Reshaping a nanobody against a bacterial Hsp70

A tyrosine on a loop of this target, a bacterial Hsp70 family protein, lies surrounded by side chains from a 124-residue nanobody. All structures and binding outcomes here are computed, and none comes from an assay.

Target sequence: MGKVIGIDFGTTFSVIAHVNEHGQPEIIPNLESERITPSVIMFEDNLVTVGKIAKQSARAVPEQIVEFVKREMGKSKVEFFRAFNQKDYSPEELSALVLRKLKQDAETYLNEEVTDAVITVPAYFHDAEREATRNAGKIAGLNVLQVMNEPTAAALAYGYRPVG

Starting nanobody: QVKLEESGGGLVQAGGSLRLSCAASERILGIEALAWFRQAPGAEREFVAVIFEDGGDTYYADSVKGRFTISRDNAKVTVYLQMNNLKREDTAVYFCAVEAFDYSDEYPGTITYWGQGTQVTVSS

Modelled complex:
Amino acid sequence: MGKVIGIDFGTTFSVIAHVNEHGQPEIIPNLESERITPSVIMFEDNLVTVGKIAKQSARAVPEQIVEFVKREMGKSKVEFFRAFNQKDYSPEELSALVLRKLKQDAETYLNEEVTDAVITVPAYFHDAEREATRNAGKIAGLNVLQVMNEPTAAALAYGYRPVG
Amino acid sequence: QVKLEESGGGLVQAGGSLRLSCAASERILGIEALAWFRQAPGAEREFVAVIFEDGGDTYYADSVKGRFTISRDNAKVTVYLQMNNLKREDTAVYFCAVEAFDYSDEYPGTITYWGQGTQVTVSS
Repeated sequence: MGKVIGIDFGTTFSVIAHVNEHGQPEIIPNLESERITPSVIMFEDNLVTVGKIAKQSARAVPEQIVEFVKREMGKSKVEFFRAFNQKDYSPEELSALVLRKLKQDAETYLNEEVTDAVITVPAYFHDAEREATRNAGKIAGLNVLQVMNEPTAAALAYGYRPVG
Repeated sequence: QVKLEESGGGLVQAGGSLRLSCAASERILGIEALAWFRQAPGAEREFVAVIFEDGGDTYYADSVKGRFTISRDNAKVTVYLQMNNLKREDTAVYFCAVEAFDYSDEYPGTITYWGQGTQVTVSS
């Protein structure tokens, strides 16, 4: 089993965490050296940018921005999509772009490949939204070990335990 | 330290109505969604309704669509559940929940605040 991270995939921000070599929870900073990552996607002709730059660009180029994707999880591509660069993106595919950045940031910080994740979801997610979250993780290159109800990524690091 | 307190529960006859309220003990920053759940004896807690902070979109469990309405007071952290045409299967403890992003430097991330619950009993 490779490195495992906890992901809090939020509507506005996402957080990555892991349990360090001392058995303690640790937030993983992103490439911008920040502890939170905006869950915002910016599409350009040949580039997809996720995070702070995308958020900062939202006012200037709103038609190139996708945010709040978590609200659309569980919907099919017929029910919701965004079209960019000659591709229609489903909520799962859009979410996977965010998850891929989180995976890559974690790999940079840990200096190792990250293969596995536990992803938290809101308590109001049902089977369809949870399955969509698993699928988004797969698309991003993660083996999603568990999709579990809140809490924060920090609590994931403390108590990789069932919520009663 | 934030506490959610539900009110408005009680005993009601089938076909009747109740309005649940939920208020926070203090202002909650970073709210993303407010929701109601319920738990009948011997069952798992189940989703009832959610209202999102931005845009005010709502979603309902199939079992309550058309009978229940979730709403909120934007001036306060107060969320309501108007329950009409109540049925015996609506008998449960009802919990409010508030999903928020905590910007704390110590432990940033999503947190859900839960209420203590209020009993709703629907008699025939």

Numbering runs sequentially along each chain, without an antibody scheme. The target's tyrosine is Tyr124, and it meets the binder's framework and all three CDR loops, while CDR3 also reaches across the target's Phe13, Val15 and Ile36. Each mutant is compared with the parent, the best design so far.

We begin with phenylalanine in place of the binder's Tyr103, a CDR3 residue lying against the target's Phe13 and Ile36. Predicted binding is essentially unchanged, so the parent stays. Phenylalanine keeps both contacts, suggesting that the hydroxyl adds little on this nonpolar patch.

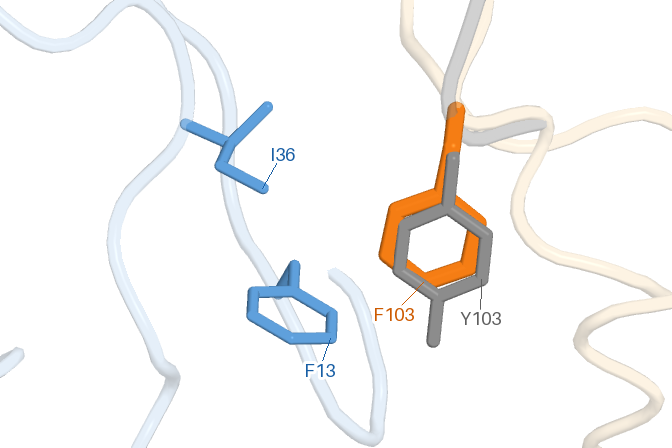
Phenylalanine in place of Tyr103 beside the target's Phe13 and Ile36, with the old side chain gray, the new one orange and target residues blue. Throughout, dashed lines are the polar contacts of just the one model drawn; the description keeps to bonds found in a majority of the models.

Next comes valine in place of Glu99 in CDR3. The glutamate forms a salt bridge with the target's Lys70, hydrogen-bonds to Tyr124 and touches Pro122. The result is a large predicted loss, and the mutant cannot be placed reliably on the target. Valine is short and uncharged, so it probably leaves the lysine without a partner.

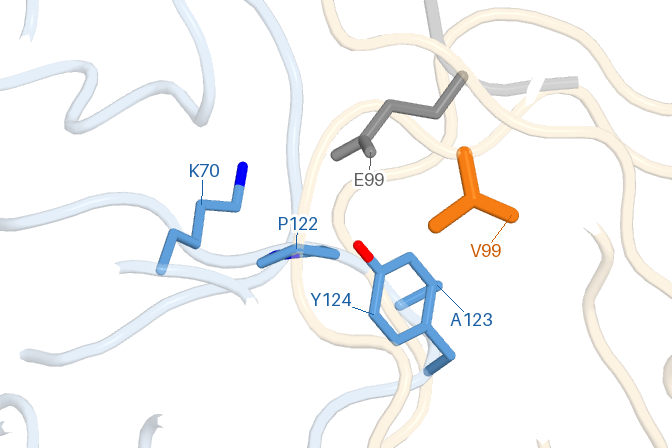
Valine in place of Glu99, with the target's Lys70, Pro122 and Tyr124.

Another mutant has leucine in place of Phe52, whose CDR2 ring rests against the target's Arg71 and Tyr124. Predicted binding holds level, and the parent is retained. Leucine still meets Arg71 but loses Tyr124, and the binder's Glu99 loses its hydrogen bond to that tyrosine. An aromatic ring appears dispensable here.

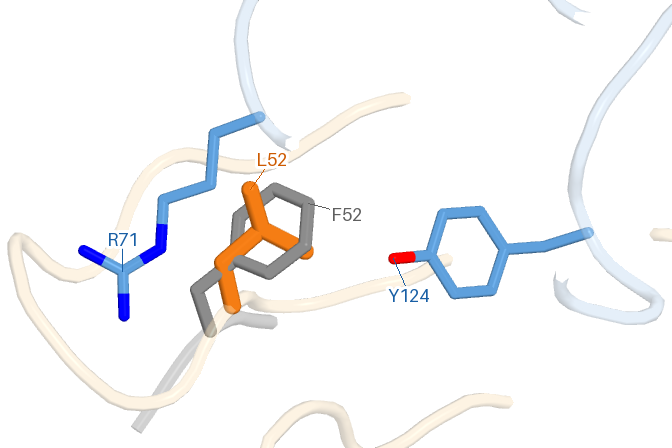
Leucine in place of Phe52, near the target's Arg71 and Tyr124.

Also in CDR2, phenylalanine goes in place of Asp54, which has a backbone hydrogen bond with the target's Arg71. This is predicted to improve binding, and the mutant becomes the parent. The backbone bond survives while the ring settles against the target's Thr12 and Phe68, and the binder's Glu32 makes further contact with the target's Thr11 and Thr12. The ring likely covers nonpolar surface that aspartate left unused.

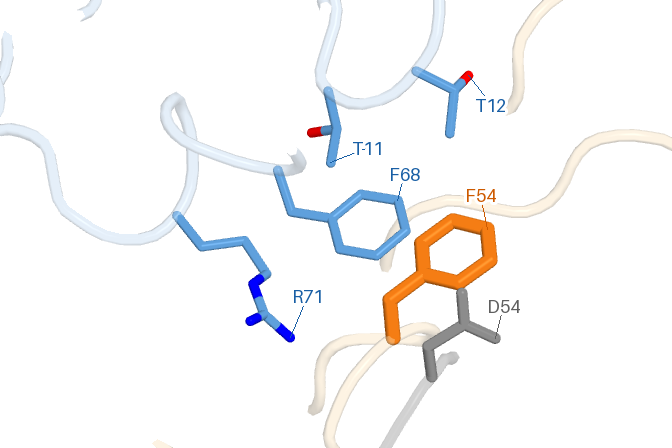
Phenylalanine in place of Asp54, among the target's Thr11, Thr12, Phe68 and Arg71.

In CDR1, we put aspartate in place of Glu32, which touches the target's Thr11 and hydrogen-bonds to both the side chain and backbone of Thr12. A predicted loss follows. Aspartate bonds to Thr11 and forms a salt bridge with Arg71, but both it and the binder's Phe54 are now out of touch with Thr12. Glutamate's extra reach seems worth more than the new ion pair.

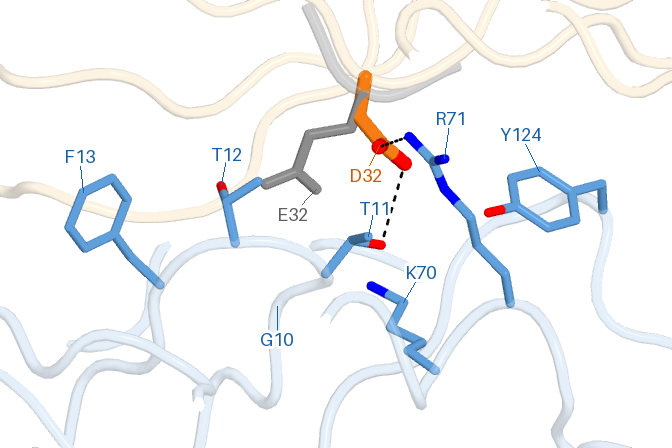
Aspartate in place of Glu32, with the target's Thr11, Thr12 and Arg71.

One mutant combines arginine in place of Phe54, serine in place of Gly56, lysine in place of Glu99 and leucine in place of Tyr107. On the target, the phenylalanine meets Thr12, Phe68 and Arg71, the glutamate pairs with Lys70, and the tyrosine grazes Pro25, Arg35 and Ala153; the glycine has no lasting contact. The set is predicted to impair binding severely, with no dependable arrangement of the complex. Setting a lysine against the target's Lys70 is a plausible cause, though it is not isolated.

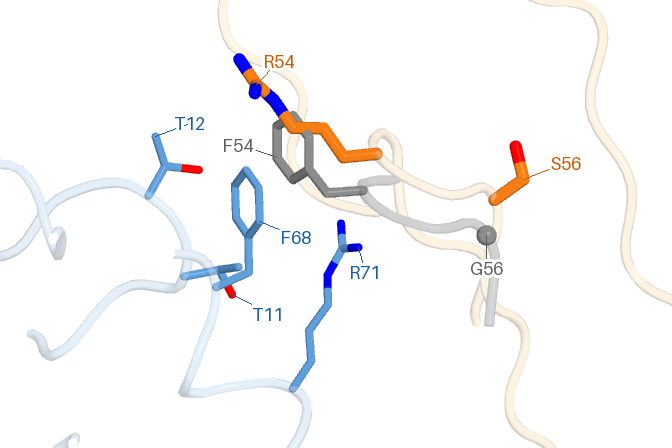
Arginine in place of Phe54 and serine in place of Gly56, with the target's Thr12, Phe68 and Arg71.

Now consider leucine in place of the binder's Glu99, the partner of the target's Lys70, Pro122 and Tyr124. The predicted loss is large, and the binding position becomes uncertain. Leucine is closer than valine to glutamate in size, which points to the missing carboxylate as the shared problem.

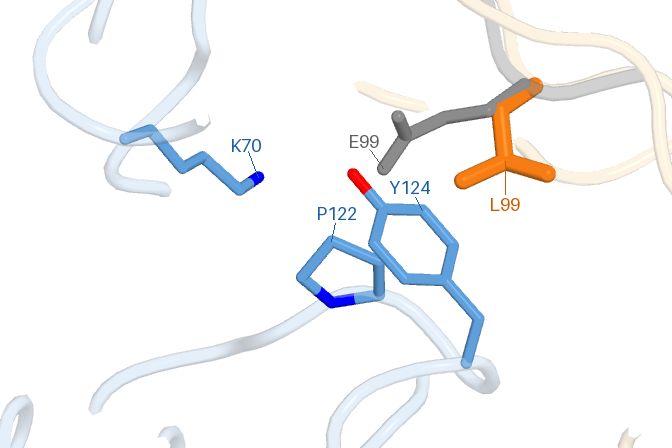
Leucine in place of Glu99, beside the target's Lys70, Pro122 and Tyr124.

Further along CDR3, leucine goes in place of Phe101, which nestles against the target's Phe13, Val15 and Ile36. This is predicted to impair binding sharply, and no trustworthy complex emerges. Leucine is also hydrophobic, so the patch probably needs the breadth or flatness of a ring.

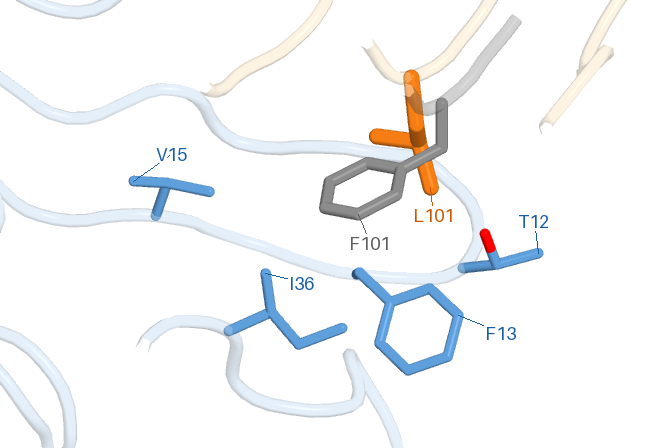
Leucine in place of Phe101, facing the target's Phe13, Val15 and Ile36.

The next mutant carries leucine in place of Gly55, arginine in place of Gly56, glutamate in place of Tyr103 and threonine in place of Pro108. The first glycine brushes the target's Arg71 and the second has no regular partner; the tyrosine covers Phe13 and Ile36, and the proline Arg35 and Ile36. Together they give a predicted loss. Leucine meets Arg71, arginine stays free, and threonine touches Ile27 and bonds to Arg35, but glutamate only skims Ile36. Trading a ring for a charge on nonpolar surface may be costly, although the binder's Glu32 and Glu106 also lose hydrogen bonds.

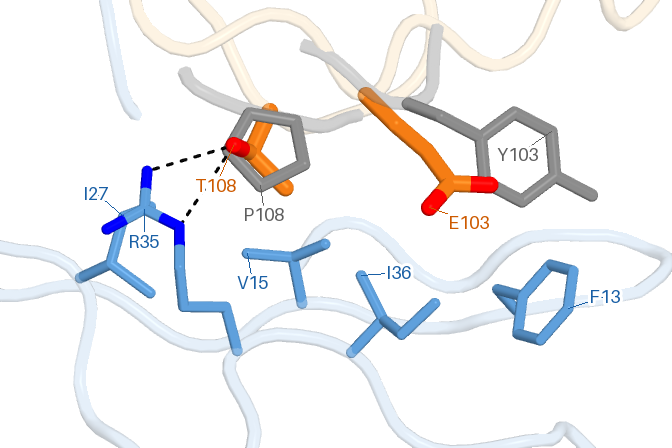
Threonine in place of Pro108 and glutamate in place of Tyr103, with the target's Phe13, Ile27, Arg35 and Ile36.

Another combination has leucine in place of Glu32, leucine in place of Val50, threonine in place of Glu99 and methionine in place of Tyr107. The glutamates engage the target's Thr12 and Lys70 respectively, the valine touches Tyr124, and the tyrosine lies loosely by Pro25, Arg35 and Ala153. A large predicted loss results, with no credible placement. Removing the binder's Glu99 could be enough to explain it, so we learn little about the other replacements.

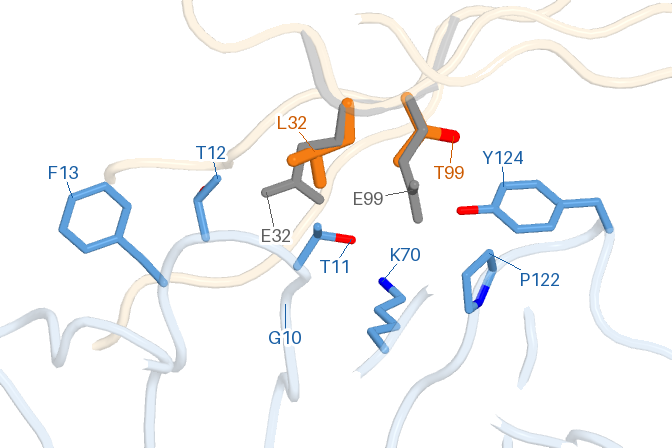
Leucine in place of Glu32 and threonine in place of Glu99, with the target's Thr12, Lys70 and Tyr124.

In CDR3 we now put phenylalanine in place of Tyr107, which only glances off the target's Pro25, Arg35 and Ala153. The outcome is a predicted gain, and this mutant takes over as parent. The ring now sits against the target's Ala17, Pro25, Glu26, Ile27 and Ala153. Without a hydroxyl to accommodate, it can presumably settle closer to this largely nonpolar surface.

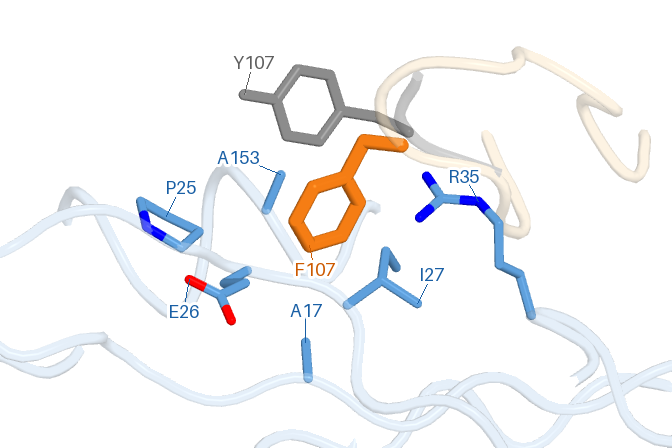
Phenylalanine in place of Tyr107, among the target's Ala17, Pro25, Glu26, Ile27 and Ala153.

We then combine alanine in place of Val50, aspartate in place of Tyr59, phenylalanine in place of Tyr103 and aspartate in place of Thr110. On the target, the valine touches Tyr124, the first tyrosine bonds to Lys75, the second covers Phe13 and Ile36, and the threonine bonds to Asp8 and touches Glu150. The set is predicted to improve binding greatly, and all four pass into the new parent.

The binder's Ala50 lets go of the target, Phe103 keeps the old contacts, and Asp59 hydrogen-bonds to the target's His126. Its Asp110 retains a backbone bond with the target's Asp8 while lying against Asp8 and Glu150. The histidine bond may help, but both new aspartates sit near like charges, so the contacts do not explain the size of the gain, and no one replacement can be credited.

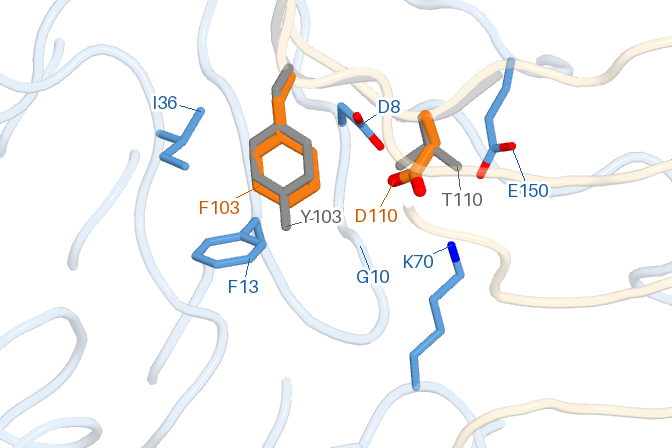
Aspartate in place of Thr110 and phenylalanine in place of Tyr103, with the target's Asp8, Phe13, Ile36 and Glu150.

Next door in CDR3, lysine goes in place of Ile111, which lightly touches the target's Glu150. Predicted binding hardly moves, and the parent stands. The lysine brushes the target's Pro151 and Thr152 and forms no salt bridge, suggesting that its charge finds little use here.

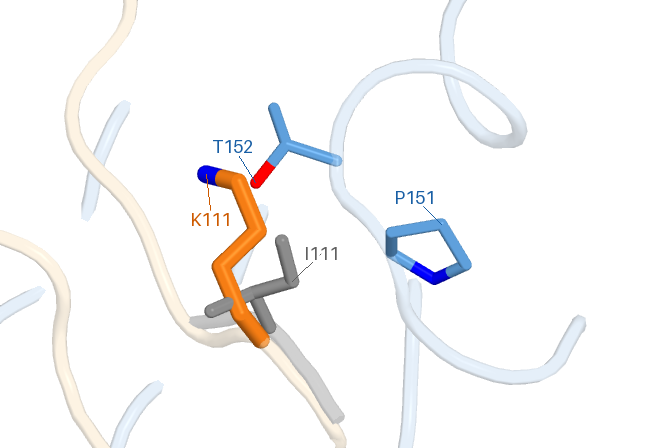
Lysine in place of Ile111, near the target's Pro151 and Thr152.

Back in CDR2, we try tryptophan in place of Glu53, which has no consistent contact with the target. This brings a large predicted loss. Tryptophan finds no partner either, but the neighboring Phe54 comes away from the target's Thr11 and Thr12. The effect is probably indirect, perhaps through the shape of the loop.

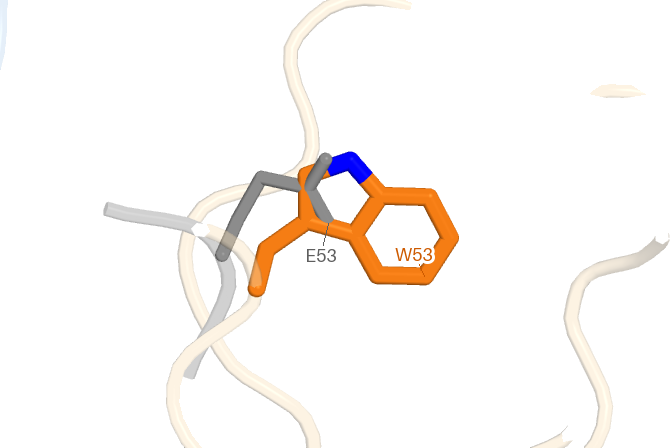
Tryptophan in place of the binder's Glu53, with no target residue close enough to draw.

A further mutant has serine in place of Phe54, tyrosine in place of Asp59, tyrosine in place of Phe107 and threonine in place of Asp110. On the target, these positions respectively meet Thr11, Thr12 and Phe68; His126; the surface around Pro25; and Asp8 and Glu150. The combination is predicted to impair binding heavily. Serine keeps Phe68 and makes a backbone bond with Arg71 but misses both threonines. The binder's Tyr59 lacks the histidine bond, Tyr107 keeps only Pro25, and Thr110 bonds to Asp8. Several earlier gains are likely undone at once.

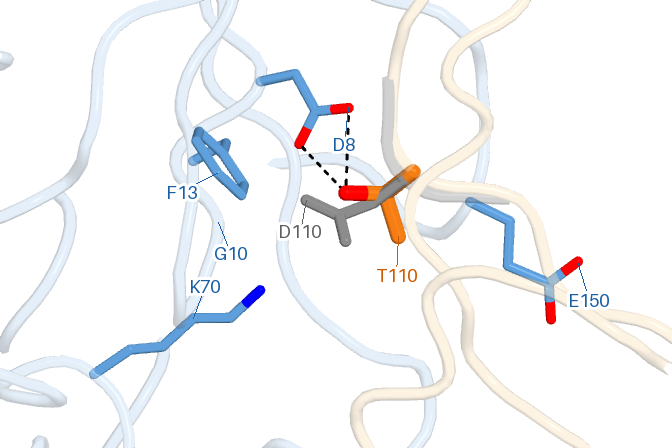
Threonine in place of Asp110, with the target's Asp8, Lys70 and Glu150.

Within CDR3, we combine isoleucine in place of Phe101, methionine in place of Phe107, lysine in place of Pro108 and glutamate in place of Asp110. The rings cover the target's patches around Phe13 and Pro25, the proline meets Ile27, Arg35 and Ile36, and the aspartate adjoins Asp8 and Glu150. The predicted loss is large, and the mutant finds no convincing position. Losing the binder's Phe101 may suffice, as the leucine mutant suggests, but the other replacements could contribute.

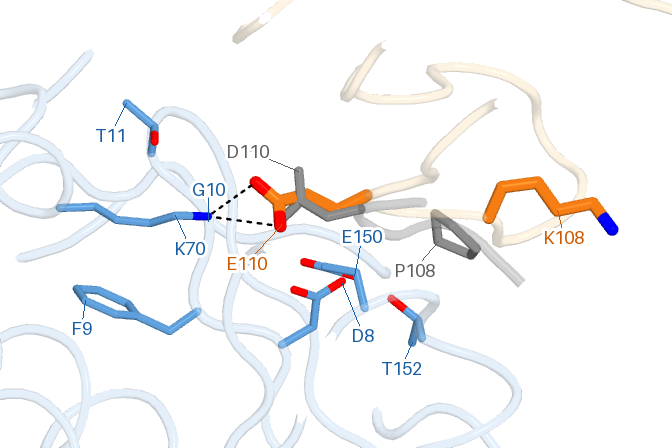
Glutamate in place of Asp110 and lysine in place of Pro108, with the target's Asp8, Lys70 and Glu150.

In CDR1, asparagine goes in place of Ala33, which sits against the target's Tyr124. This is predicted to impair binding substantially. Asparagine still touches the tyrosine, but the binder's Glu99 loses its bond to it, Asp59 its bond to His126, and Phe54 its contact with Thr11. A larger, polar side chain may nudge the whole interface out of register.

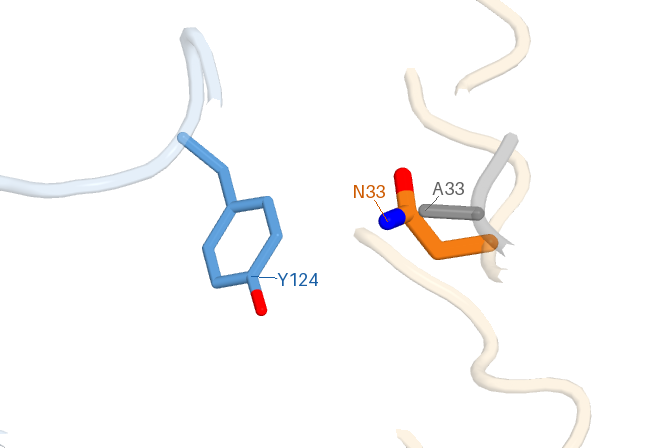
Asparagine in place of Ala33, against the target's Tyr124.

Consider also methionine in place of the binder's Phe52, which spans the target's Arg71 and Tyr124. The outcome is a large predicted loss. Methionine keeps Tyr124 but leaves Arg71, and the binder's Phe54 slips off the target's Thr11 and Phe68. Leucine, tolerated in an earlier parent, kept Arg71, so holding that contact and supporting the neighboring ring may be what counts.

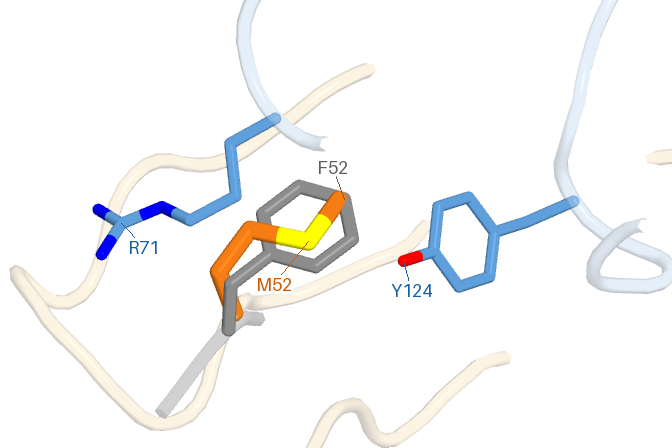
Methionine in place of Phe52, with the target's Arg71 and Tyr124.

The best design overall is therefore the current parent, carrying Ala50, Phe54, Asp59, Phe103, Phe107 and Asp110. It shows a large predicted gain over the starting nanobody, and its interface is modelled with confidence.

Final nanobody: QVKLEESGGGLVQAGGSLRLSCAASERILGIEALAWFRQAPGAEREFVAAIFEFGGDTDYADSVKGRFTISRDNAKVTVYLQMNNLKREDTAVYFCAVEAFDFSDEFPGDITYWGQGTQVTVSS

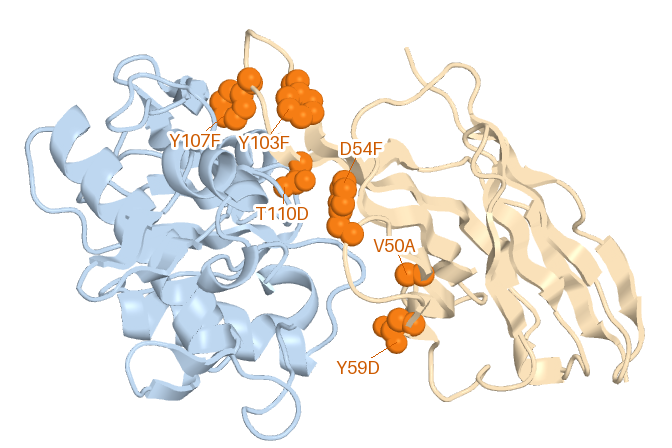
The whole final complex, with the target pale blue, the binder pale orange and the side chains that differ from the start as orange spheres.

For this target, the predictions favor a polar anchor flanked by nonpolar contacts. The binder's position 99 wants glutamate facing the target's Lys70, and position 32 prefers glutamate to aspartate for reaching Thr12. Phenylalanine suits binder position 101 over the target's Phe13, Val15 and Ile36, position 54 by Thr12 and Phe68, and position 107 by Ala17, Pro25 and Ile27. Position 103 accepts tyrosine or phenylalanine, position 52 phenylalanine or leucine against the target's Arg71, and position 33 favors a small alanine beside Tyr124. The binder's Ala50, Asp59 and Asp110 are supported only as a group.

The predictions argue against removing the binder's charge at 99, giving up its ring at 101, or using methionine at 52. They also warn against asparagine at 33 and tryptophan at 53, which appear to disturb contacts made by other residues.